# Editing a nanobody against a DUF1398 protein

The target is a DUF1398 domain-containing protein from a Chitinophagaceae bacterium: MQKLTSQQVREAEIRSSGQPFASYIKNLHQLGVDRYEVSLANGERKFTYSINQELVIPGNSTVRRHCSDVFELSAVAAAIARNKEGLTDYGKFLDEIAHAGVHTYTADVAGKQVIYNGKKVSEVYAEPIPSMDNE

The starting binder is a nanobody: DVQLVESGGGVVQPGGSLRLSCVASGYNLGGNSVGWYRQAPGKEREKVAHIYSRNNTEYADSAKGRFTISRDESKNTVYLQMNSLRPEDTAAYYCRALNQYGDDSYWGQGTLVTVSS

This is the structural model for those sequences.
């Protein structure tokens, strides 16, 4: 497997622009990505591919978020719903879930779900990614 | 490659109006969040207006009631209509297209607005 590059991820983002999140997940799957983790404090994304290989893409260097130590599952779900409806951009979405107690989230590309984690191991919220079937 | 080009800046007297345009190539502005920012000399860049993918909008307090952000998806263009301009609106104005999937953005090179007698 060739090394995954940040340019390939950017091209997948551009191809998916204006489309549902599942379209982006499909494009990442075609690049061999297994999952990626987002750190809420700085928006850093760590992509895992070919089992143990990683690509790290930094977030917005001018943003530093405080992640609440109180995990509020209903607030996490509400923030996700607002973002799916297009009422927030990605940065605002990260702000909202950080305030709701999310410290990281993992997009499980192969497993087609997103897993939101609070500070404690027991603080978990998972949402399925809808399938993007052919036509 | 992604390119954002702002236009429509210029010199105008207080009370006047300008319409700024931001045209994108290599990136689809339709269905994405886009913002207008400004930076006056010696100041930090600040958000002026923002349009979300559902066309809901937000404005800085200094812009409310005077500025309107809008989009024309058929031209891949976002506008900022600026009315009742004041000297304190003098700044370079920048278009920002937000990355839908990451905490980074695409920026234009800016267009200068000068409001003076």
């Amino acid at each position: 497997m060739q090394k995954l590059t940040s340019q390939q991820v950017r091209e997948a983002e551009i191809r998916s622009s204006g489309q549902p999140f599942a379209s982006y997940i499909k494009n990442l799957h075609q690049l061999g990505v297994d999952r990626y983790e987002v750190s809420l404090a700085n928006g850093e994304r760590k992509f895992t591919y070919s089992i143990n290989q990683e690509l790290v893409i930094p977030g917005n260097s001018t943003v530093r978020r405080h992640c609440s130590d109180v995990f509020e599952l209903s607030a996490v779900a509400a923030a996700i719903a607002r973002n799916k409806e297009g009422l927030t951009d990605y940065g605002k979405f990260l702000d909202e879930i950080a305030h709701a107690g999310v410290h990281t989230y993992t997009a499980d590309v192969a497993g087609k779900q997103v897993i939101y984690n609070g500070k404690k191991v027991s603080e978990v919220y998972a949402e399925p990614i809808p399938s993007m079937d052919n036509e | 490659d992604v390119q954002l080009v702002e236009s429509g800046g210029g010199v105008v007297q207080p009370g006047g109006s300008l319409r700024l345009s931001c045209v994108a190539s290599g990136y689809n502005l339709g269905g994405n969040s886009v913002g207008w920012y400004r930076q006056a000399p010696g100041k930090e860049r600040e958000k002026v207006a923002h349009i979300y993918s559902r066309n809901n909008t937000e404005y800085a307090d200094s812009a409310k009631g005077r500025f309107t952000i809008s989009r024309d998806e058929s031209k891949n263009t976002v506008y900022l209509q600026m009315n009742s301009l004041r000297p304190e609106d003098t700044a370079a104005y920048y278009c920002r297209a937000l990355n839908q999937y990451g905490d980074d953005s695409y920026w234009g090179q800016g267009t200068l607005v000068t409001v003076s007698s």

Residues are numbered sequentially along each chain, without an antibody numbering scheme. Every structure and binding verdict here is computed, and none is measured.

The site spans two neighboring target regions. One runs from Arg10 to Tyr24, through helices and a loop, and meets the binder's CDR1 and CDR3. The other, around the Gly86 to Asp89 loop, mainly meets CDR2. Each candidate is made from, and compared with, the best design so far, called the template.

## Side chains facing the two target loops

Q: What does isoleucine in place of Tyr52, in CDR2, do?

A: The candidate is a poorer predicted binder. Tyrosine lies against target Leu87, Thr88 and Asp89. Isoleucine touches target Lys92 but leaves Leu87, and binder His50 loses its hydrogen bond to Asp89, although binder Ser33 gains one. A broad ring may cover this loop better than a short branched chain.

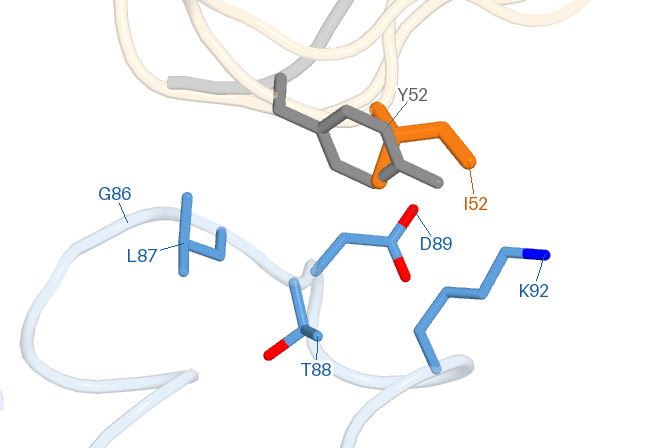
Isoleucine replacing Tyr52 near target Leu87, Thr88, Asp89 and Lys92, with the old side chain gray, the new one orange and the target blue. The close-ups each come from a single predicted structure, whose polar contacts are dashed; a bond that most other predictions lack is treated as absent in the text.

Q: And tryptophan in place of Tyr101, in CDR3?

A: It performs about the same in silico, so tyrosine stays. Both rings contact target Glu13, Phe21 and Tyr24 and hydrogen-bond to Ser16. Tryptophan adds target Pro20 but drops the bond to Gln19's backbone. This patch seems to accept either aromatic.

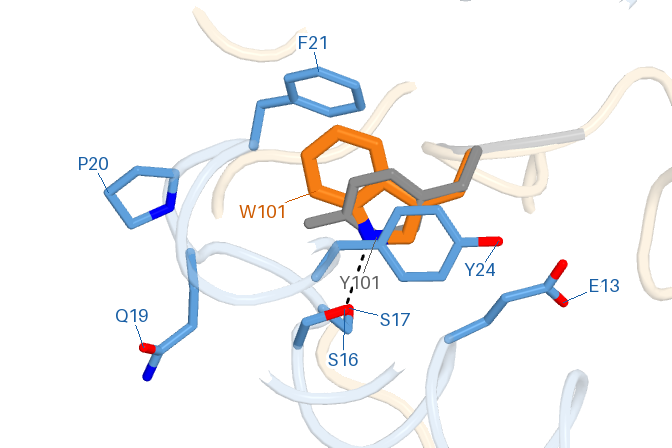
Tryptophan replacing Tyr101 near target Ser16, Pro20, Phe21 and Tyr24.

Q: How does glycine in place of Arg54, in CDR2, fare?

A: It is a better predicted binder and becomes the template. Arginine rests along target Glu85, Gly86 and Leu87 and hydrogen-bonds to Glu85's backbone. Glycine keeps only the backbone-to-backbone bond with Gly86. The lost contacts do not explain a gain, but glycine's conformational freedom may suit this close approach of two loops.

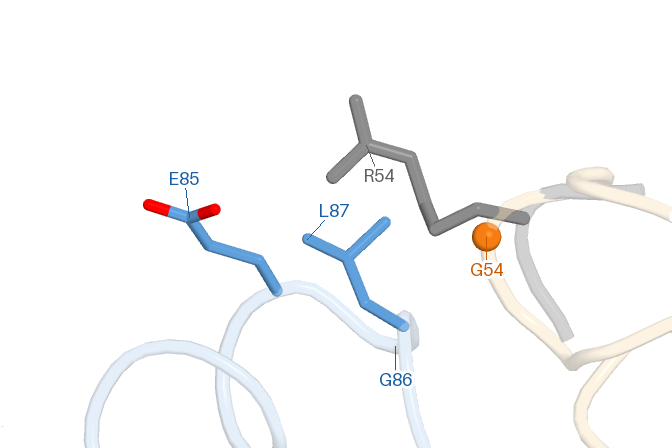
Glycine replacing Arg54 beside target Glu85, Gly86 and Leu87.

Q: What about glycine in place of Ser33, in CDR1?

A: By the model, it is less likely to bind. Either residue only grazes target Asp89, so contacts say little. Glycine might loosen the end of CDR1.

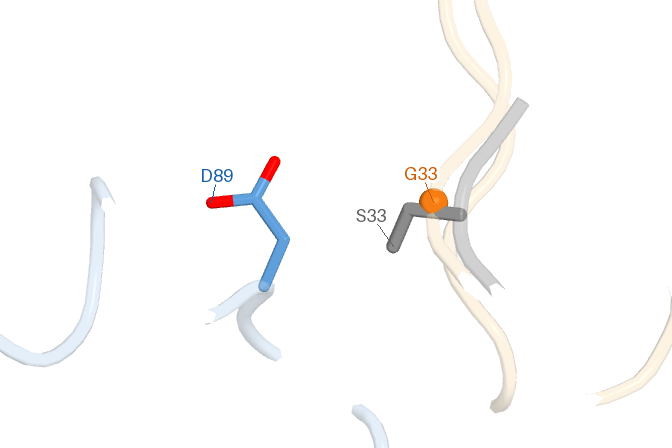
Glycine replacing Ser33 near target Asp89.

## CDR3 and its neighboring loops

Q: What follows from alanine in place of Tyr101 and arginine in place of Gly102?

A: The pair underperforms badly in silico. Alanine gives up the ring's contacts with target Glu13, Ser16, Phe21 and Tyr24, while arginine merely brushes target Glu13 and Tyr90. Uncovering the aromatic patch is a plausible cause, though the edits are not separated.

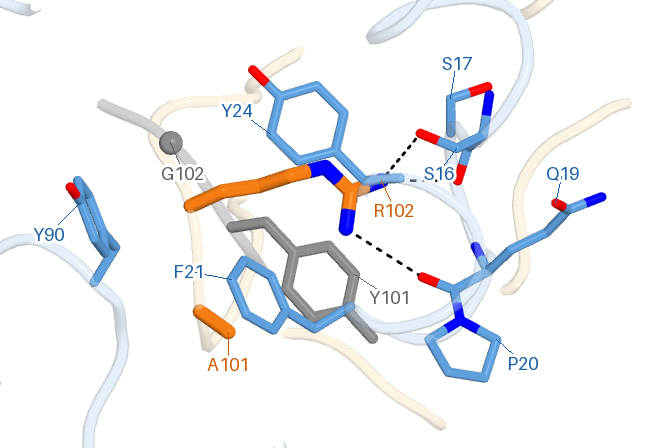
Alanine 101 and arginine 102 near target Phe21, Tyr24 and Tyr90, with the old binder laid onto the new pose.

Q: How about glutamate in place of Gly54, with glycine in place of Asp103?

A: This is a far poorer predicted binder, with no reliable placement on the target. In the template, binder Asp103 touches target Asn60 and forms a salt bridge with Arg65. Glycine cannot make that bridge, and glutamate would bring negative charge near target Glu85. Either could matter.

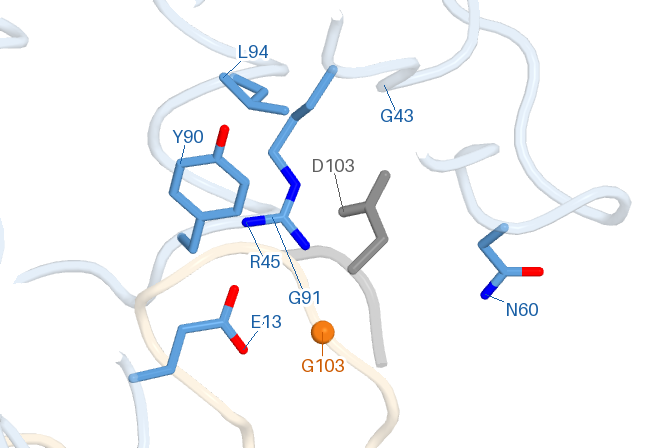
Glycine replacing Asp103 near target Arg45, Asn60 and Tyr90, with the variant laid onto the earlier pose.

Q: What if serine stands in place of Gly31, and tyrosine in place of Asp103?

A: The model finds binding far less likely and cannot settle on an arrangement. Binder Gly31 only skims target Gly18, while tyrosine swaps the charge that pairs with target Arg65 for bulk. Both this candidate and the previous one lack Asp103, which is suggestive but not proof.

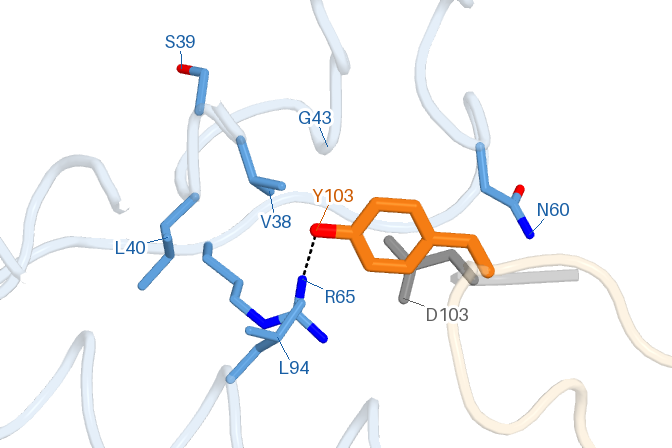
Tyrosine replacing Asp103 near target Gly43, Asn60, Arg65 and Leu94.

Q: What comes of arginine in place of Leu98, in CDR3?

A: Predicted binding is about level, and leucine stays. Arginine keeps leucine's contact with target Asp89 and adds a salt bridge to it. The cost of stripping water from both charges may cancel the benefit.

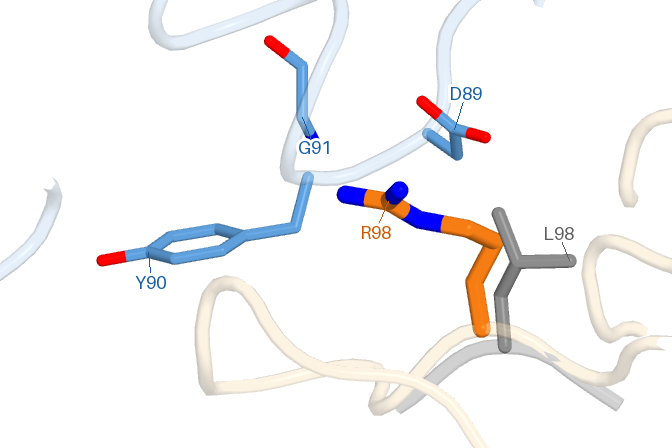
Arginine replacing Leu98 beside target Asp89, Tyr90 and Gly91.

## CDR1 and CDR2 along the target's loops

Q: How do isoleucine in place of Asn28 and glutamine in place of Gly31 perform?

A: They underperform in silico. Isoleucine preserves asparagine's contact and backbone hydrogen bond with target Ser17, and glutamine sits closer against target Gly18 than glycine does. These contacts leave the decline unexplained.

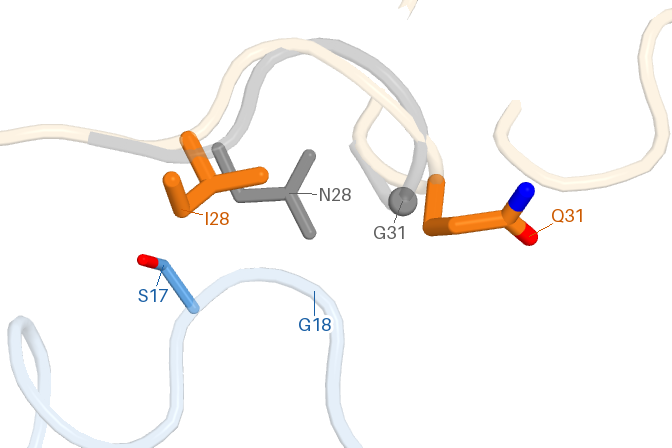
Isoleucine 28 and glutamine 31 beside target Ser17 and Gly18.

Q: What about leucine in place of Tyr52 and alanine in place of Leu98?

A: The result is a poorer predicted binder. Leucine 52 holds target Leu87 and Thr88 but not Asp89, which alanine 98 scarcely reaches. Binder His50 and Asn56 also lose their hydrogen bonds to this loop. Both smaller side chains may contribute.

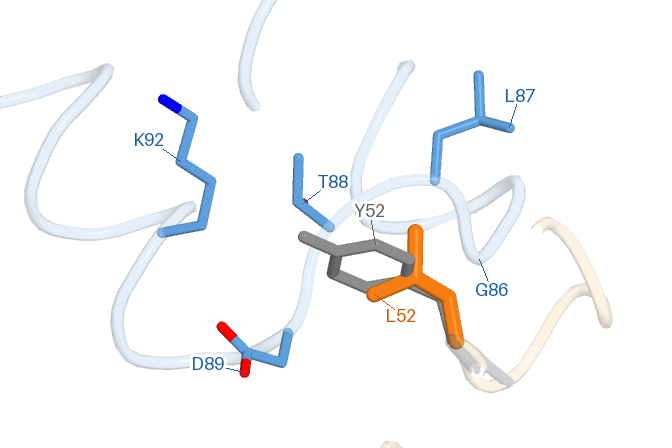
Leucine replacing Tyr52 near target Leu87, Thr88 and Asp89.

Q: What happens with tyrosine in place of Gly54?

A: It is much less likely to bind, by the model. The ring leans on target Glu85 and Gly86, but the backbone bond to Gly86 disappears. Its bulk may hold the loops out of register.

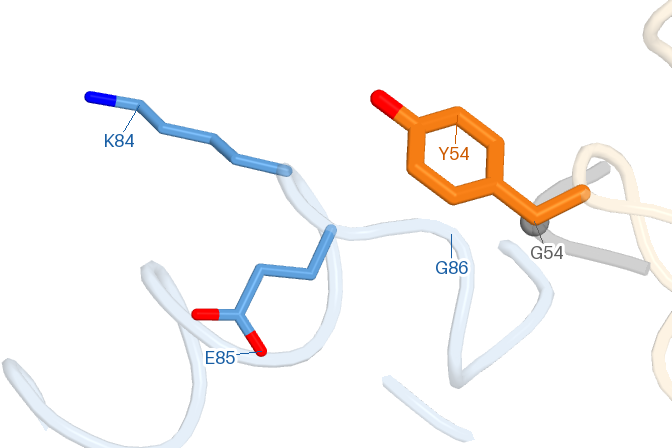
Tyrosine replacing Gly54 beside target Lys84, Glu85 and Gly86.

Q: And lysine in place of Gly54, with threonine in place of Gly102?

A: The candidate roughly ties the template in silico and is not kept. Lysine lies along target Glu85 and Gly86 and retains the backbone bond. Like glycine, threonine only brushes target Arg45 and Tyr90, and it now grazes Glu13 too. Both edits could be neutral, or one could offset the other.

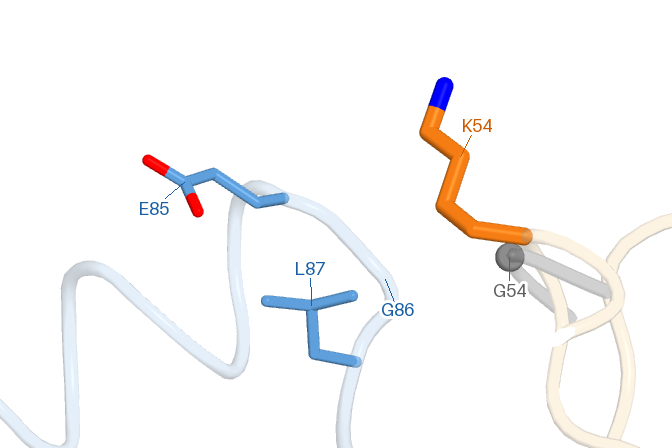
Lysine replacing Gly54 beside target Glu85, Gly86 and Leu87.

Q: What if lysine in place of Gly54 comes with leucine in place of Asn28?

A: This combination is a far poorer predicted binder. Lysine now touches target Gly86 without the backbone bond. Leucine keeps its own backbone bond to target Ser17 but no longer rests against it. Since the same lysine appears in a tie, the accompanying edit seems to matter.

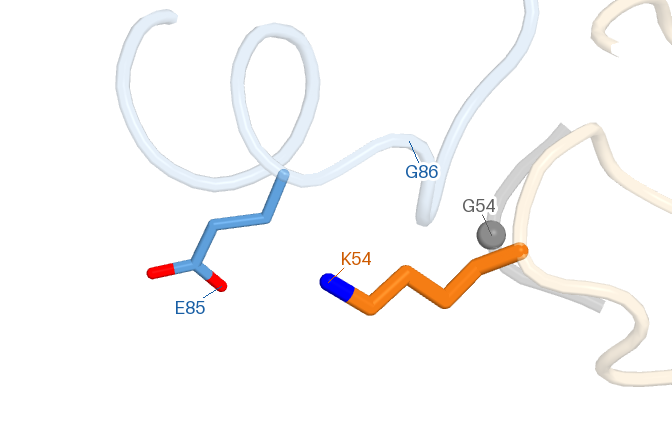
Lysine replacing Gly54 near target Glu85 and Gly86.

Q: How do tryptophan in place of Tyr52 and tyrosine in place of Asp103 fare?

A: They underperform severely in silico, yielding no trustworthy complex. Tryptophan might crowd target Leu87 to Asp89, where tyrosine fits. However, the aspartate that bridges to target Arg65 is gone again, so tryptophan cannot be judged alone.

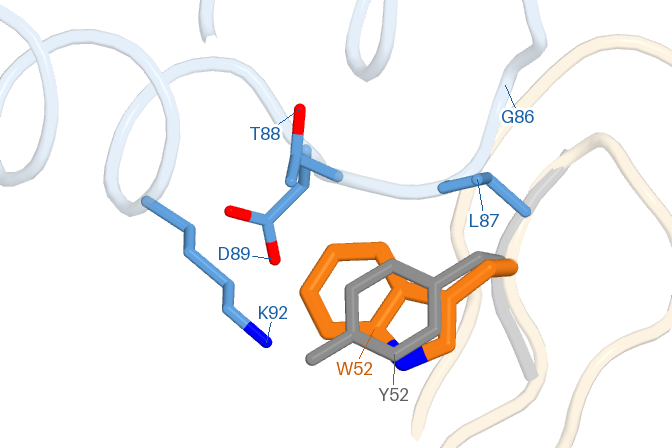
Tryptophan replacing Tyr52 near target Leu87, Thr88 and Asp89, with the variant laid onto the earlier pose.

Q: What about glutamate in place of Gly26 and aspartate in place of Gly54?

A: Binding is far less likely by the model, and the binder's position is uncertain. Binder Gly26 is only just in reach of target Ile14, whereas Gly54 bonds to target Gly86. An acid at 54 could repel target Glu85, though losing either glycine might also distort a loop.

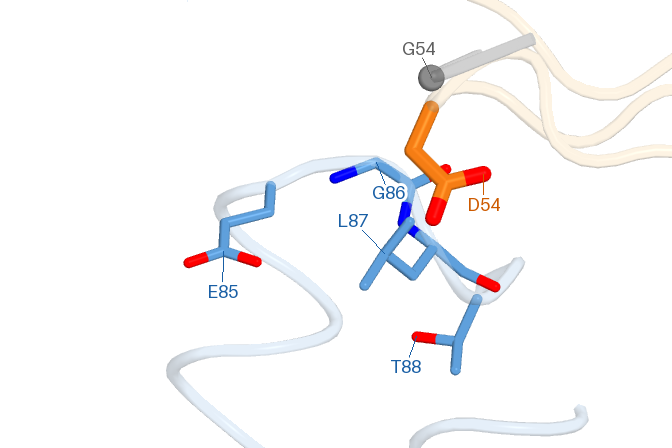
Aspartate replacing Gly54 near target Glu85, Gly86 and Leu87, with the variant laid onto the earlier pose.

## Around target Glu13, Tyr24 and Gly86

Q: What do phenylalanine in place of Asn99 and serine in place of Gly102 do?

A: Together they outperform the template in silico and are carried forward. Asparagine hydrogen-bonds to target Glu13, while phenylalanine instead lies against target Glu13, Ser16 and Tyr24. Serine, where glycine hardly made contact, now supplies a bond to Glu13 and touches target Arg45. Binder Tyr101 leaves Glu13 and Ser16 and meets target Pro20. The pair may add nonpolar coverage while keeping the glutamate satisfied.

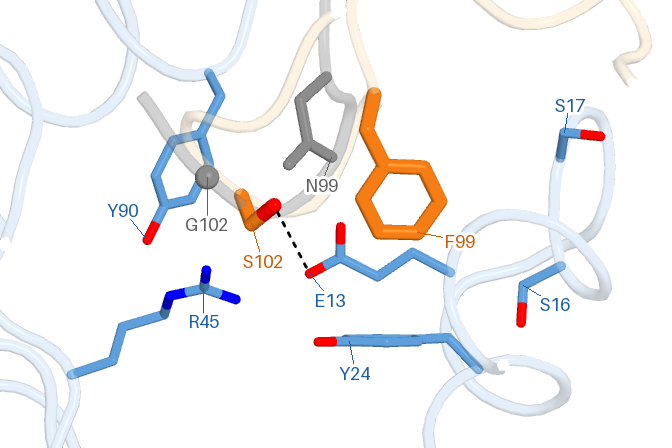
Phenylalanine 99 and serine 102 near target Glu13, Ser16, Tyr24 and Arg45.

Q: What follows from proline in place of Ser33 and phenylalanine in place of Tyr101?

A: The candidate is a better predicted binder and becomes the template. Proline settles against target Asp89, which serine only grazes, and may stiffen CDR1. Phenylalanine retains target Pro20, Phe21 and Tyr24 while giving up tyrosine's hydrogen bonds to the backbone of Gln19 and Phe21. Binder Ser53 gains a backbone bond with target Gly86. The tyrosine hydroxyl appears dispensable here, but neither edit can take sole credit.

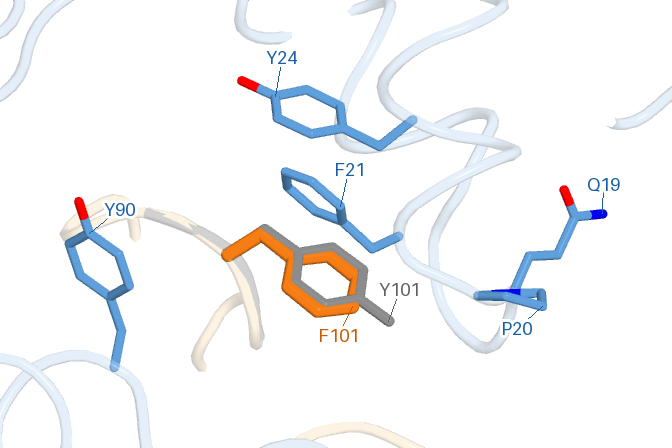
Phenylalanine replacing Tyr101 beside target Pro20, Phe21 and Tyr24.

Q: How does alanine in place of Gly54 compare?

A: The model rates it less likely to bind, so glycine stays. Alanine keeps the backbone bond to target Gly86 and adds contact with Gly86 and Leu87. Across the interface, binder Phe99 shifts from target Tyr24 toward Arg10 and Ile14. A methyl group may nudge the whole pose, though the local contacts show no defect.

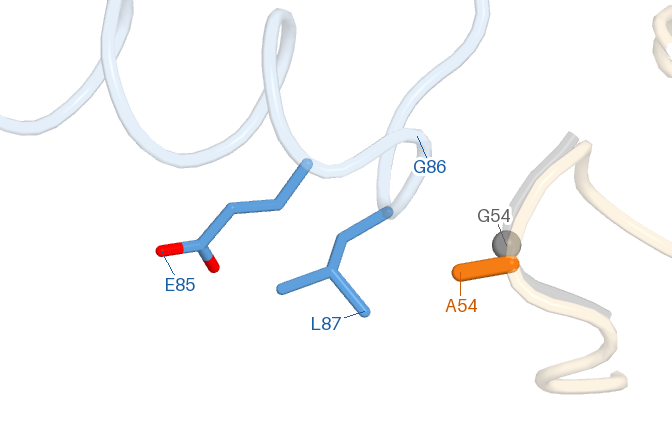
Alanine replacing Gly54 beside target Glu85, Gly86 and Leu87.

## The whole interface

The best design carries Pro33, Gly54, Phe99, Phe101 and Ser102. It is a far better predicted binder than the start, and its interface is modelled with confidence.

Its sequence is: DVQLVESGGGVVQPGGSLRLSCVASGYNLGGNPVGWYRQAPGKEREKVAHIYSGNNTEYADSAKGRFTISRDESKNTVYLQMNSLRPEDTAAYYCRALFQFSDDSYWGQGTLVTVSS

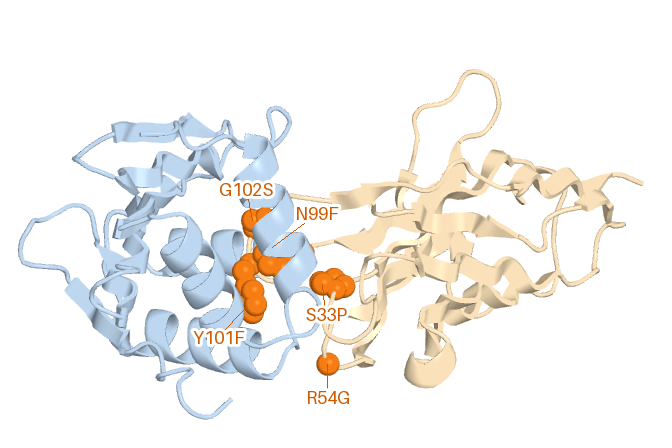
The final complex, with the target pale blue, the binder pale orange and side chains that differ from the start as orange spheres.

At the target's Gly86 to Asp89 loop, the predictions favor backbone pairing and a covering ring. Binder Ser53 and Gly54 bond to Gly86, and binder Tyr52 spans target Leu87, Thr88, Asp89 and Lys92. Binder His50 and Asn56 add hydrogen bonds, and Pro33 rests against Asp89. Glycine at 54 beats arginine, alanine and tyrosine in direct comparisons.

At target Pro20, Phe21 and Tyr24, the predictions favor an aromatic at binder position 101. They also favor a ring at 99, against target Glu13 and Tyr24, paired with a small hydrogen-bond donor at 102 for Glu13. Binder Tyr27 and Asn28 hold the edge along target Ile14 to Gly18.

The model disfavors aliphatic replacements for binder Tyr52 and glycine at 33. More tentatively, because they occur only in pairs, it disfavors acids at 54, hydrophobic residues at 28, and losing the ring at 101 or the aspartate at 103. Extra contacts, even a salt bridge, do not by themselves improve predicted binding.